The target was the purine-binding chemotaxis protein CheW from a Leptospiraceae bacterium.

Target sequence: MTRSQYLTFHLGSEDYGIEILNVKEIIQYSGVTNVPRTPDYVLGVINLRGNVVPVLDLLNLFGEDHIRQTKRTCIIIVEIEDAGEAMQAGLIVDEVDEVIGLGPDEIEKAPSFGSGTRTRFIKAMGKLGERFIILLDLTRIIAPDELHVFKDEGGGD

Starting nanobody (VHH) binder, numbered sequentially: QVQLVESGGGLVQAGGSLRLSCAASGSILDINTMGWYRQAPGKQRDFLAVIGRSGRTDYADSVKGRFTISRDNAKNTAYLQMNSLKVEDTAVYYCAALDRGGVPRFYWGQGTQVTVSS

In silico complex, binder last:
């Protein structure tokens, strides 16, 4: 693993990080449009400058209750390239924290065993002093076939 | 609303130096983190350096030892001192900042061109 910069955030009882170069912007949460027959972790969609962007509830994706909204709730807009296609999504989080750098000596591979749905979305664990930061695999989060409905079915059933 | 304005770019000969500035302006700012990135034609944007509120810094390996980031918290301004410039450093240089004054906002500047000639 190479040195990278991460945007950190709080979600539930844990600290998470995503690569800063995949972050497009951070916006205040002000609601979503519900889309029927999407997975539970798809909270809904927003209109971001003419584009329909799914908003994902990561706690629910990890097998927990839905996130509770507060004054600090934000949506982190992310983008990745998967199979030559740009894919955007919003990640609803409890609170954005900071930008940090982590090098190889500060990152450990995610455990190969473990319980729960969350572990399949974890790329690695970062250590910053005594803090542990769960580094997420954005491709596994935002590129699965379930989110294809926003691009191919012409109406998001 | 926060605005980031980069300045200090331009044309310089290889081996020379430039100092870039990124000033954040807006109502009631609490700038947590400021950073510098660059994008050469046809390439993805690359990380260069970041500095936190406490002055803690981090650098990309490609520029460590040649580039120094600093900040003046009173002016909400970050600086990138670039020494021993190479033709490969030619790019548009972008500033980015995380503002935590109120609802967190992440901003990119418009960029400033740096051209290093042989």

All structures and binding effects were computed rather than measured, so they may be mistaken.

## Candidate 1: Y59Q + V103R

The predicted verdict on Y59Q + V103R was that binding held about steady. In CDR3, V103 had rested against the target's Q28, and arginine kept that contact while adding a hydrogen bond. In CDR2, Y59 had grazed the target's R3, whereas glutamine made no lasting contact. These effects may have been small or may have cancelled. The starting design remained the template, the best design so far and the basis for the next candidate.

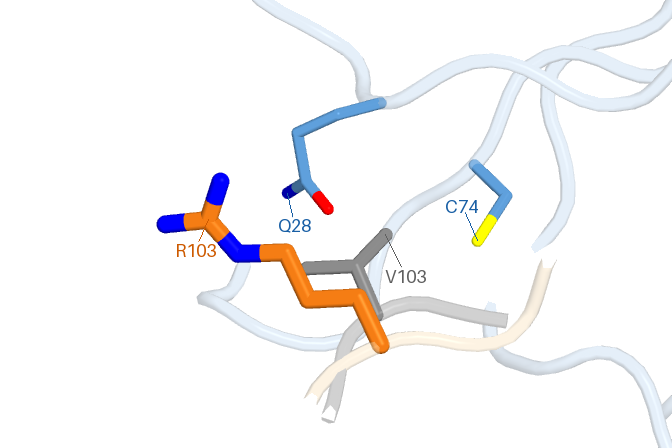
V103R beside target Q28 and C74, with the old side chain gray, the new one orange and target residues blue. Throughout, dashed lines are the polar contacts of just the one model drawn; the text follows the consensus of the predictions, so the two can differ.

## Candidate 2: Y59F + L98F

The binder was changed by Y59F + L98F, and predicted binding was severely impaired. L98 in CDR3 had packed against the target's E98 and V99, but this candidate could not be placed reliably. Crowding by the larger ring seemed a likelier cause than losing the hydroxyl of peripheral Y59, although neither substitution was tried alone. Both were discarded.

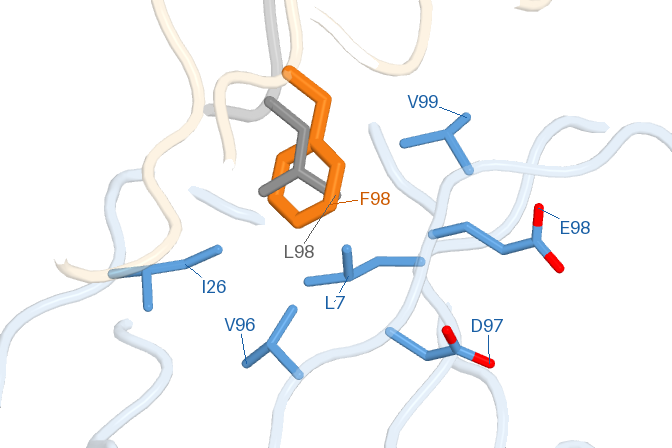
L98F among target L7, I26 and V96 to V99.

## Candidate 3: D58L

The D58L mutant was classed as strongly affinity-reducing in the prediction. In CDR2, D58 had lain against the target's R3, forming a salt bridge with it and a hydrogen bond to the target's Q5. Leucine is similarly branched but can make neither bond, which may explain why no dependable binding arrangement emerged. The template kept D58.

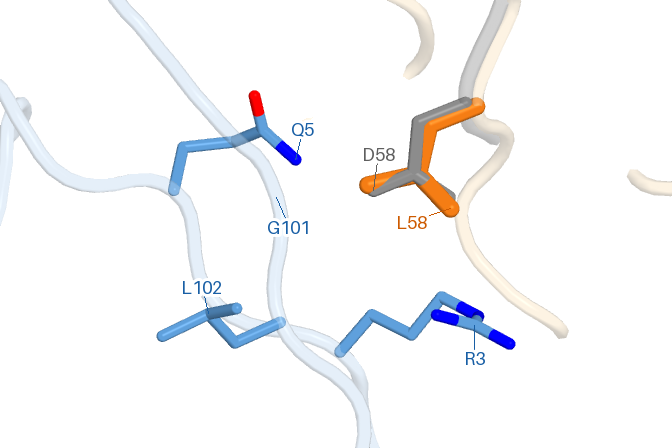
D58L near target R3, Q5, G101 and L102.

## Candidate 4: D58I

In the modelling, D58I appeared to compromise binding badly. Isoleucine offered only hydrocarbon to the target's R3 and Q5, and the binder's position again became uncertain. This second rejection suggested that hydrophobic packing could not replace the aspartate's polar bonds.

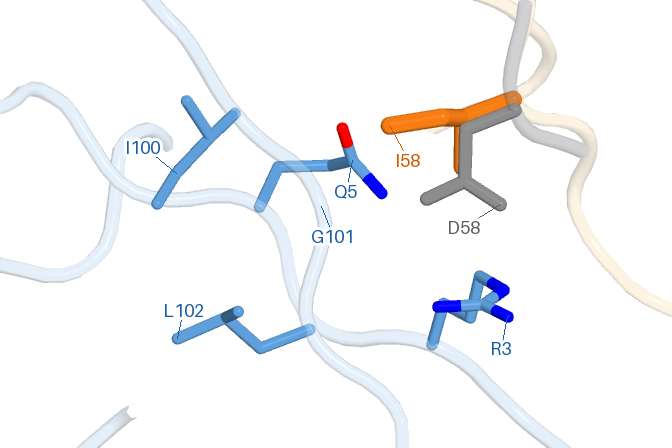
D58I near target R3, Q5 and I100 to L102.

## Candidate 5: T33L + P104Q

With T33L + P104Q, computed affinity fell far below the template's. T33 in CDR1 had touched the target's V99, and P104 in CDR3 the target's V96. No trustworthy model showed what replaced those contacts. Leucine may have been too bulky, or losing proline may have loosened the loop, and the pair was dropped without separating the two.

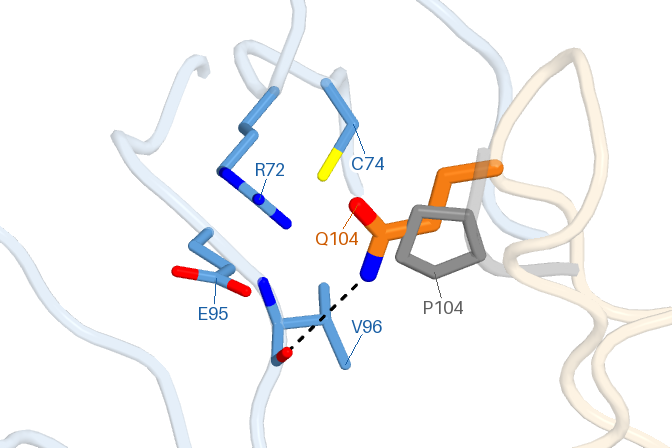
P104Q with target R72, C74, E95 and V96.

## Candidate 6: R100L + G102D

R100L + G102D could be thought of as an upgrade to predicted binding. In CDR3, R100 had skimmed the target's E95, V96 and D97. Leucine skimmed only the last two, and binder position 102 made no stable contact before or after. Elsewhere, the binder's L98 gained packing against target L7, while its P104 left target V96. The loop may have settled differently, but the substituted residues' own contacts did not explain the gain. Both entered the template.

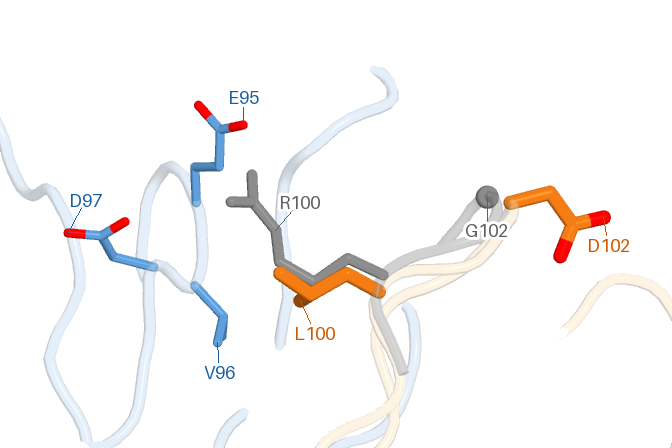
R100L + G102D with target E95, V96 and D97.

## Candidate 7: N32H

The computed verdict on N32H was improved binding. In CDR1, asparagine had only brushed the target's E98 and V99, whereas histidine packed against that glutamate. Its broader, polar ring plausibly suited the acidic side chain better. Although the binder's L98 lost a contact with target V96, H32 was carried forward.

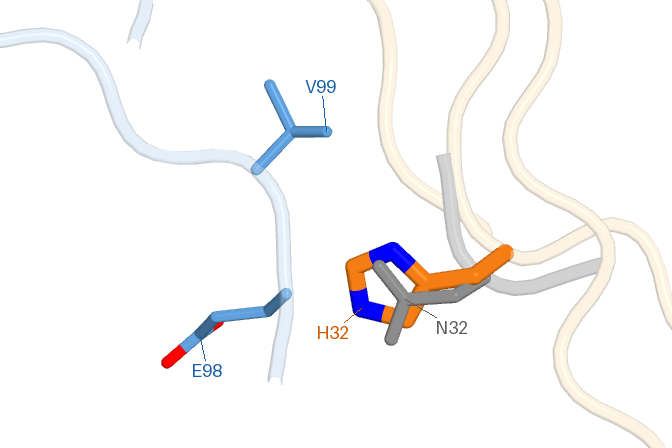
N32H beside target E98 and V99.

## Candidate 8: D58P

Changing the binder by D58P brought a large impairment in expected binding. Proline removed the carboxylate that had engaged the target's R3 and Q5, and it may also have distorted the binder's backbone. The candidate found no convincing fit and was set aside.

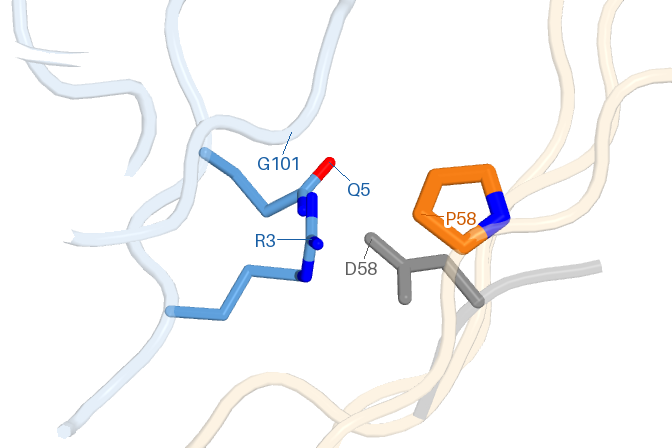
D58P near target R3, Q5 and G101.

## Candidate 9: T33S + L98F

T33S + L98F fell into the class predicted to reduce affinity sharply. In the template, T33 met target V99, and L98 nestled against target L7, E98 and V99. Serine removed a methyl group and phenylalanine added bulk, leaving the complex poorly defined. Both candidates containing L98F had now fared badly, which cast suspicion on it without isolating it. The template was unchanged.

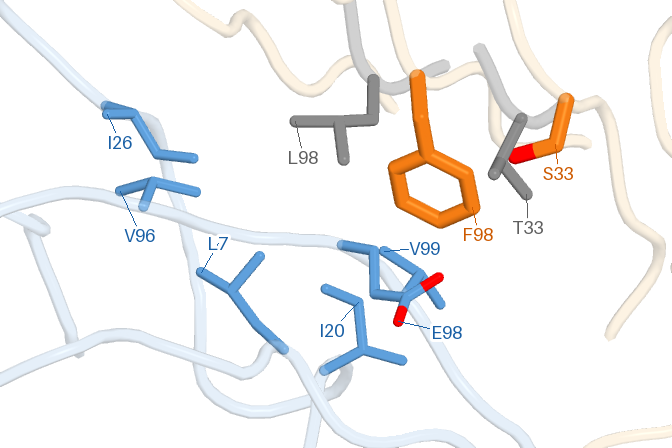
T33S + L98F with target residues including L7, I26, E98 and V99.

## Candidate 10: F106E

By the predictions, F106E appeared to weaken binding greatly. F106 in CDR3 had sat against the target's I20, V23, E25 and I26. Glutamate would put a negative charge on this largely hydrophobic patch, near another acid, which was probably costly. No reliable placement resulted, and F106 stayed.

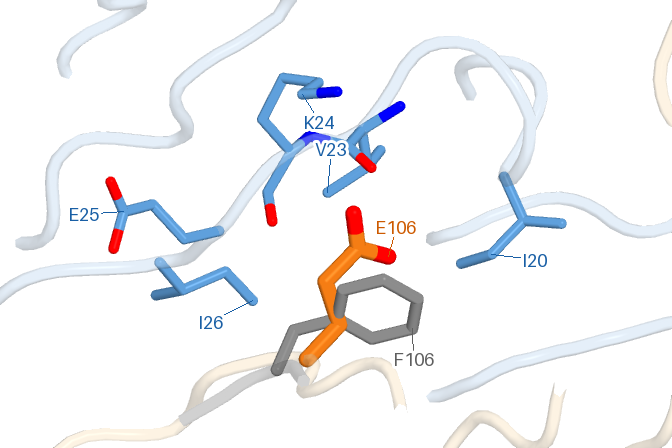
F106E laid onto the earlier design's pose, with target I20 and V23 to I26.

## Candidate 11: F106Q

For variant F106Q, modelled affinity decreased steeply relative to the template. Glutamine brought no charge to the patch around target I20 and I26, yet the binding geometry was again unresolved. Charge alone therefore seemed an insufficient explanation, and loss of the nonpolar ring a better one. The substitution was rejected.

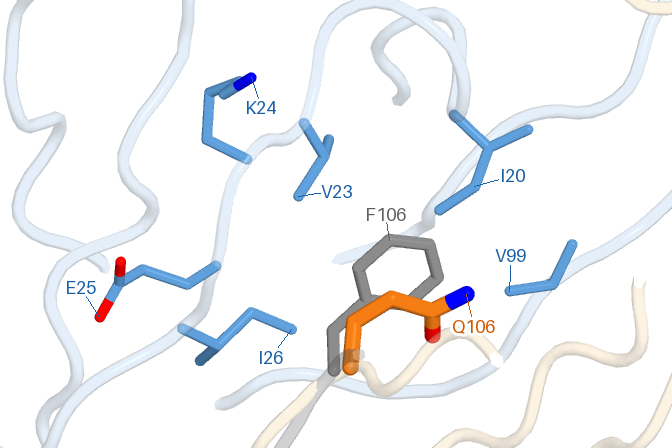
F106Q with target I20, V23 to I26 and V99.

## Candidate 12: F106L

F106L amounted to a major downgrade to predicted binding. Leucine preserved hydrophobic character, but it too gave no credible complex and was not kept. Taken together, the three replacements suggested that this target patch needed the size or flat shape of phenylalanine as well as its hydrophobicity.

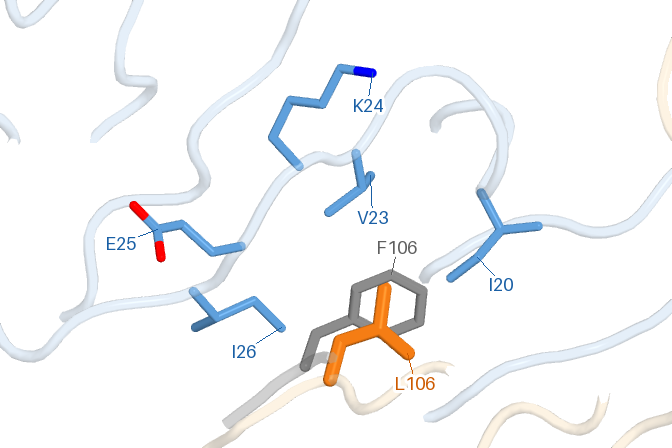
F106L with target I20 and V23 to I26.

## Candidate 13: S54D + R105G

For S54D + R105G, the modelled verdict was better binding. Position 54 in CDR2 had no persistent target contact as either serine or aspartate. In CDR3, R105 had lightly touched the target's I26 and Q28, and glycine retained only the touch on I26. These contacts did not account for the improvement, though altered charge or loop flexibility might have contributed. The pair joined the template.

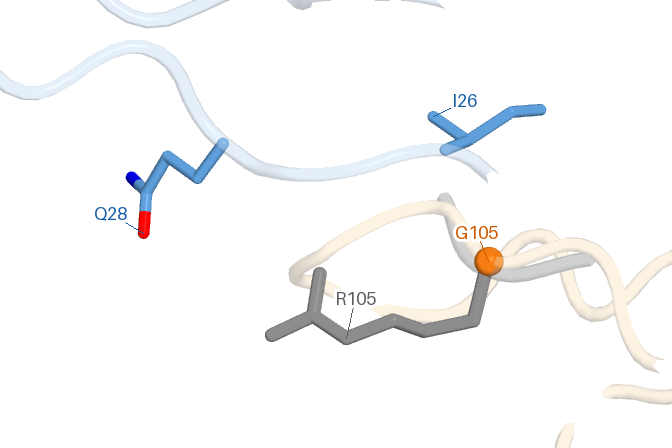
R105G beside target I26 and Q28.

## Candidate 14: G52K

The binder received G52K, and what followed was an enhancement of computed binding. Glycine at this CDR2 position had made no sustained contact. Lysine reached the target, forming a salt bridge with E98 and a hydrogen bond to the backbone of V99. The binder's H32 also regained its packing on target E98, which had lapsed in the template. A long, positive side chain apparently suited this acidic spot, and the candidate became the template.

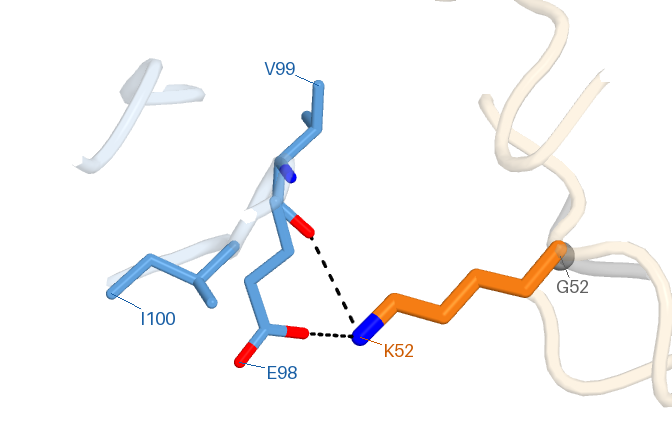
G52K with target E98, V99 and I100.

## Candidate 15: D58Y + L98P

The D58Y + L98P mutant was predicted to be severely affinity-reducing. Tyrosine could not preserve the salt bridge to target R3, while proline removed the leucine that had fitted against target L7, E98 and V99. Either loss might have sufficed, and the model was too uncertain to show new contacts. Neither substitution was retained.

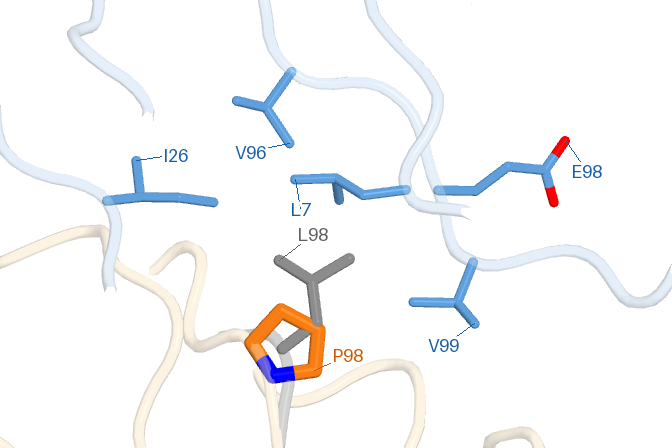
L98P laid onto the earlier design's pose, with target L7, I26, V96, E98 and V99.

## Candidate 16: H32N + K52G

As computed, H32N + K52G appeared to undermine binding heavily. Both positions reverted to their starting residues: N32 only grazed target E98, and G52 lost the bonds to target E98 and V99. The binder's framework residue W108 also lost its packing on target I20. The result agreed with the separate gains from N32H and G52K, so the template kept both.

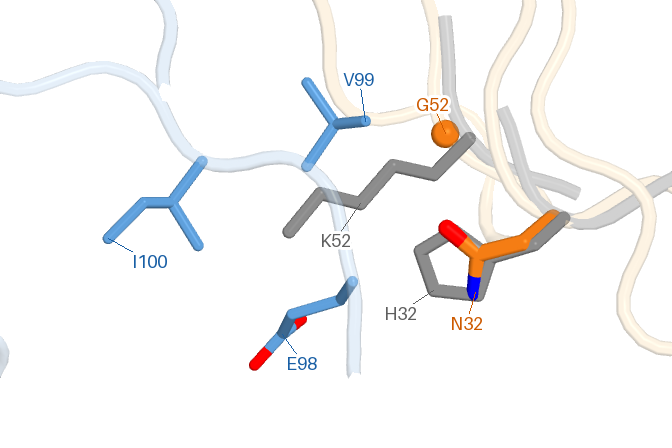
H32N + K52G with target E98, V99 and I100.

## The resulting design

The best design was candidate 14, carrying N32H + G52K + S54D + R100L + G102D + R105G. Its predicted binding was far better than the starting design's, and its interface was modelled with confidence.

Final sequence: QVQLVESGGGLVQAGGSLRLSCAASGSILDIHTMGWYRQAPGKQRDFLAVIKRDGRTDYADSVKGRFTISRDNAKNTAYLQMNSLKVEDTAVYYCAALDLGDVPGFYWGQGTQVTVSS

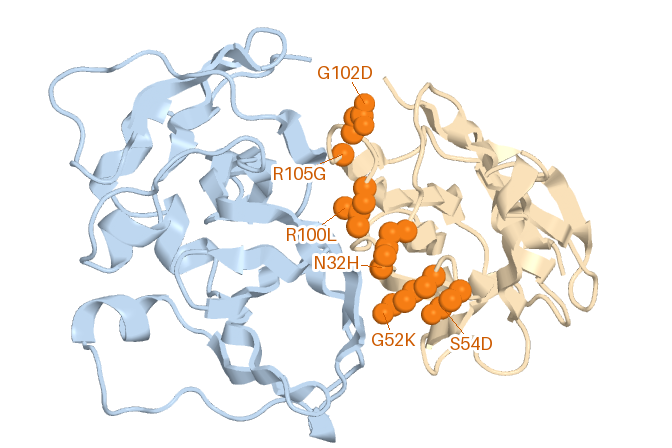
The whole final complex, with the target pale blue, the binder pale orange and side chains that differ from the start as orange spheres.

## What this target wanted

The predictions favored polar partners at two target sites. Aspartate at binder position 58 served target R3 and Q5, while lysine at 52 and histidine at 32 engaged target E98, with the lysine also bonding to the V99 backbone.

They also favored closely fitted packing: the binder's aromatic F106 against target I20, V23, E25 and I26, and probably its leucine at 98 against target L7, E98 and V99. In the final model, binder T33, V103 and P104 met target V99, Q28 and C74, respectively. The binder's framework contributed too, although it was never varied. Its Y37, R45 and W108 covered the area around target I20 and L21, W108 also touched target K24 and bonded to the V23 backbone, and F47 lay against target Q5.

The predictions argued most directly against nonpolar replacements for binder D58 and against smaller or polar replacements for F106. Phenylalanine or proline at binder position 98, leucine or serine at 33 and glutamine at 104 also looked risky, but were seen only in paired substitutions. Likewise, R100L + G102D and S54D + R105G were favored only as pairs, with no clear explanation from their contacts.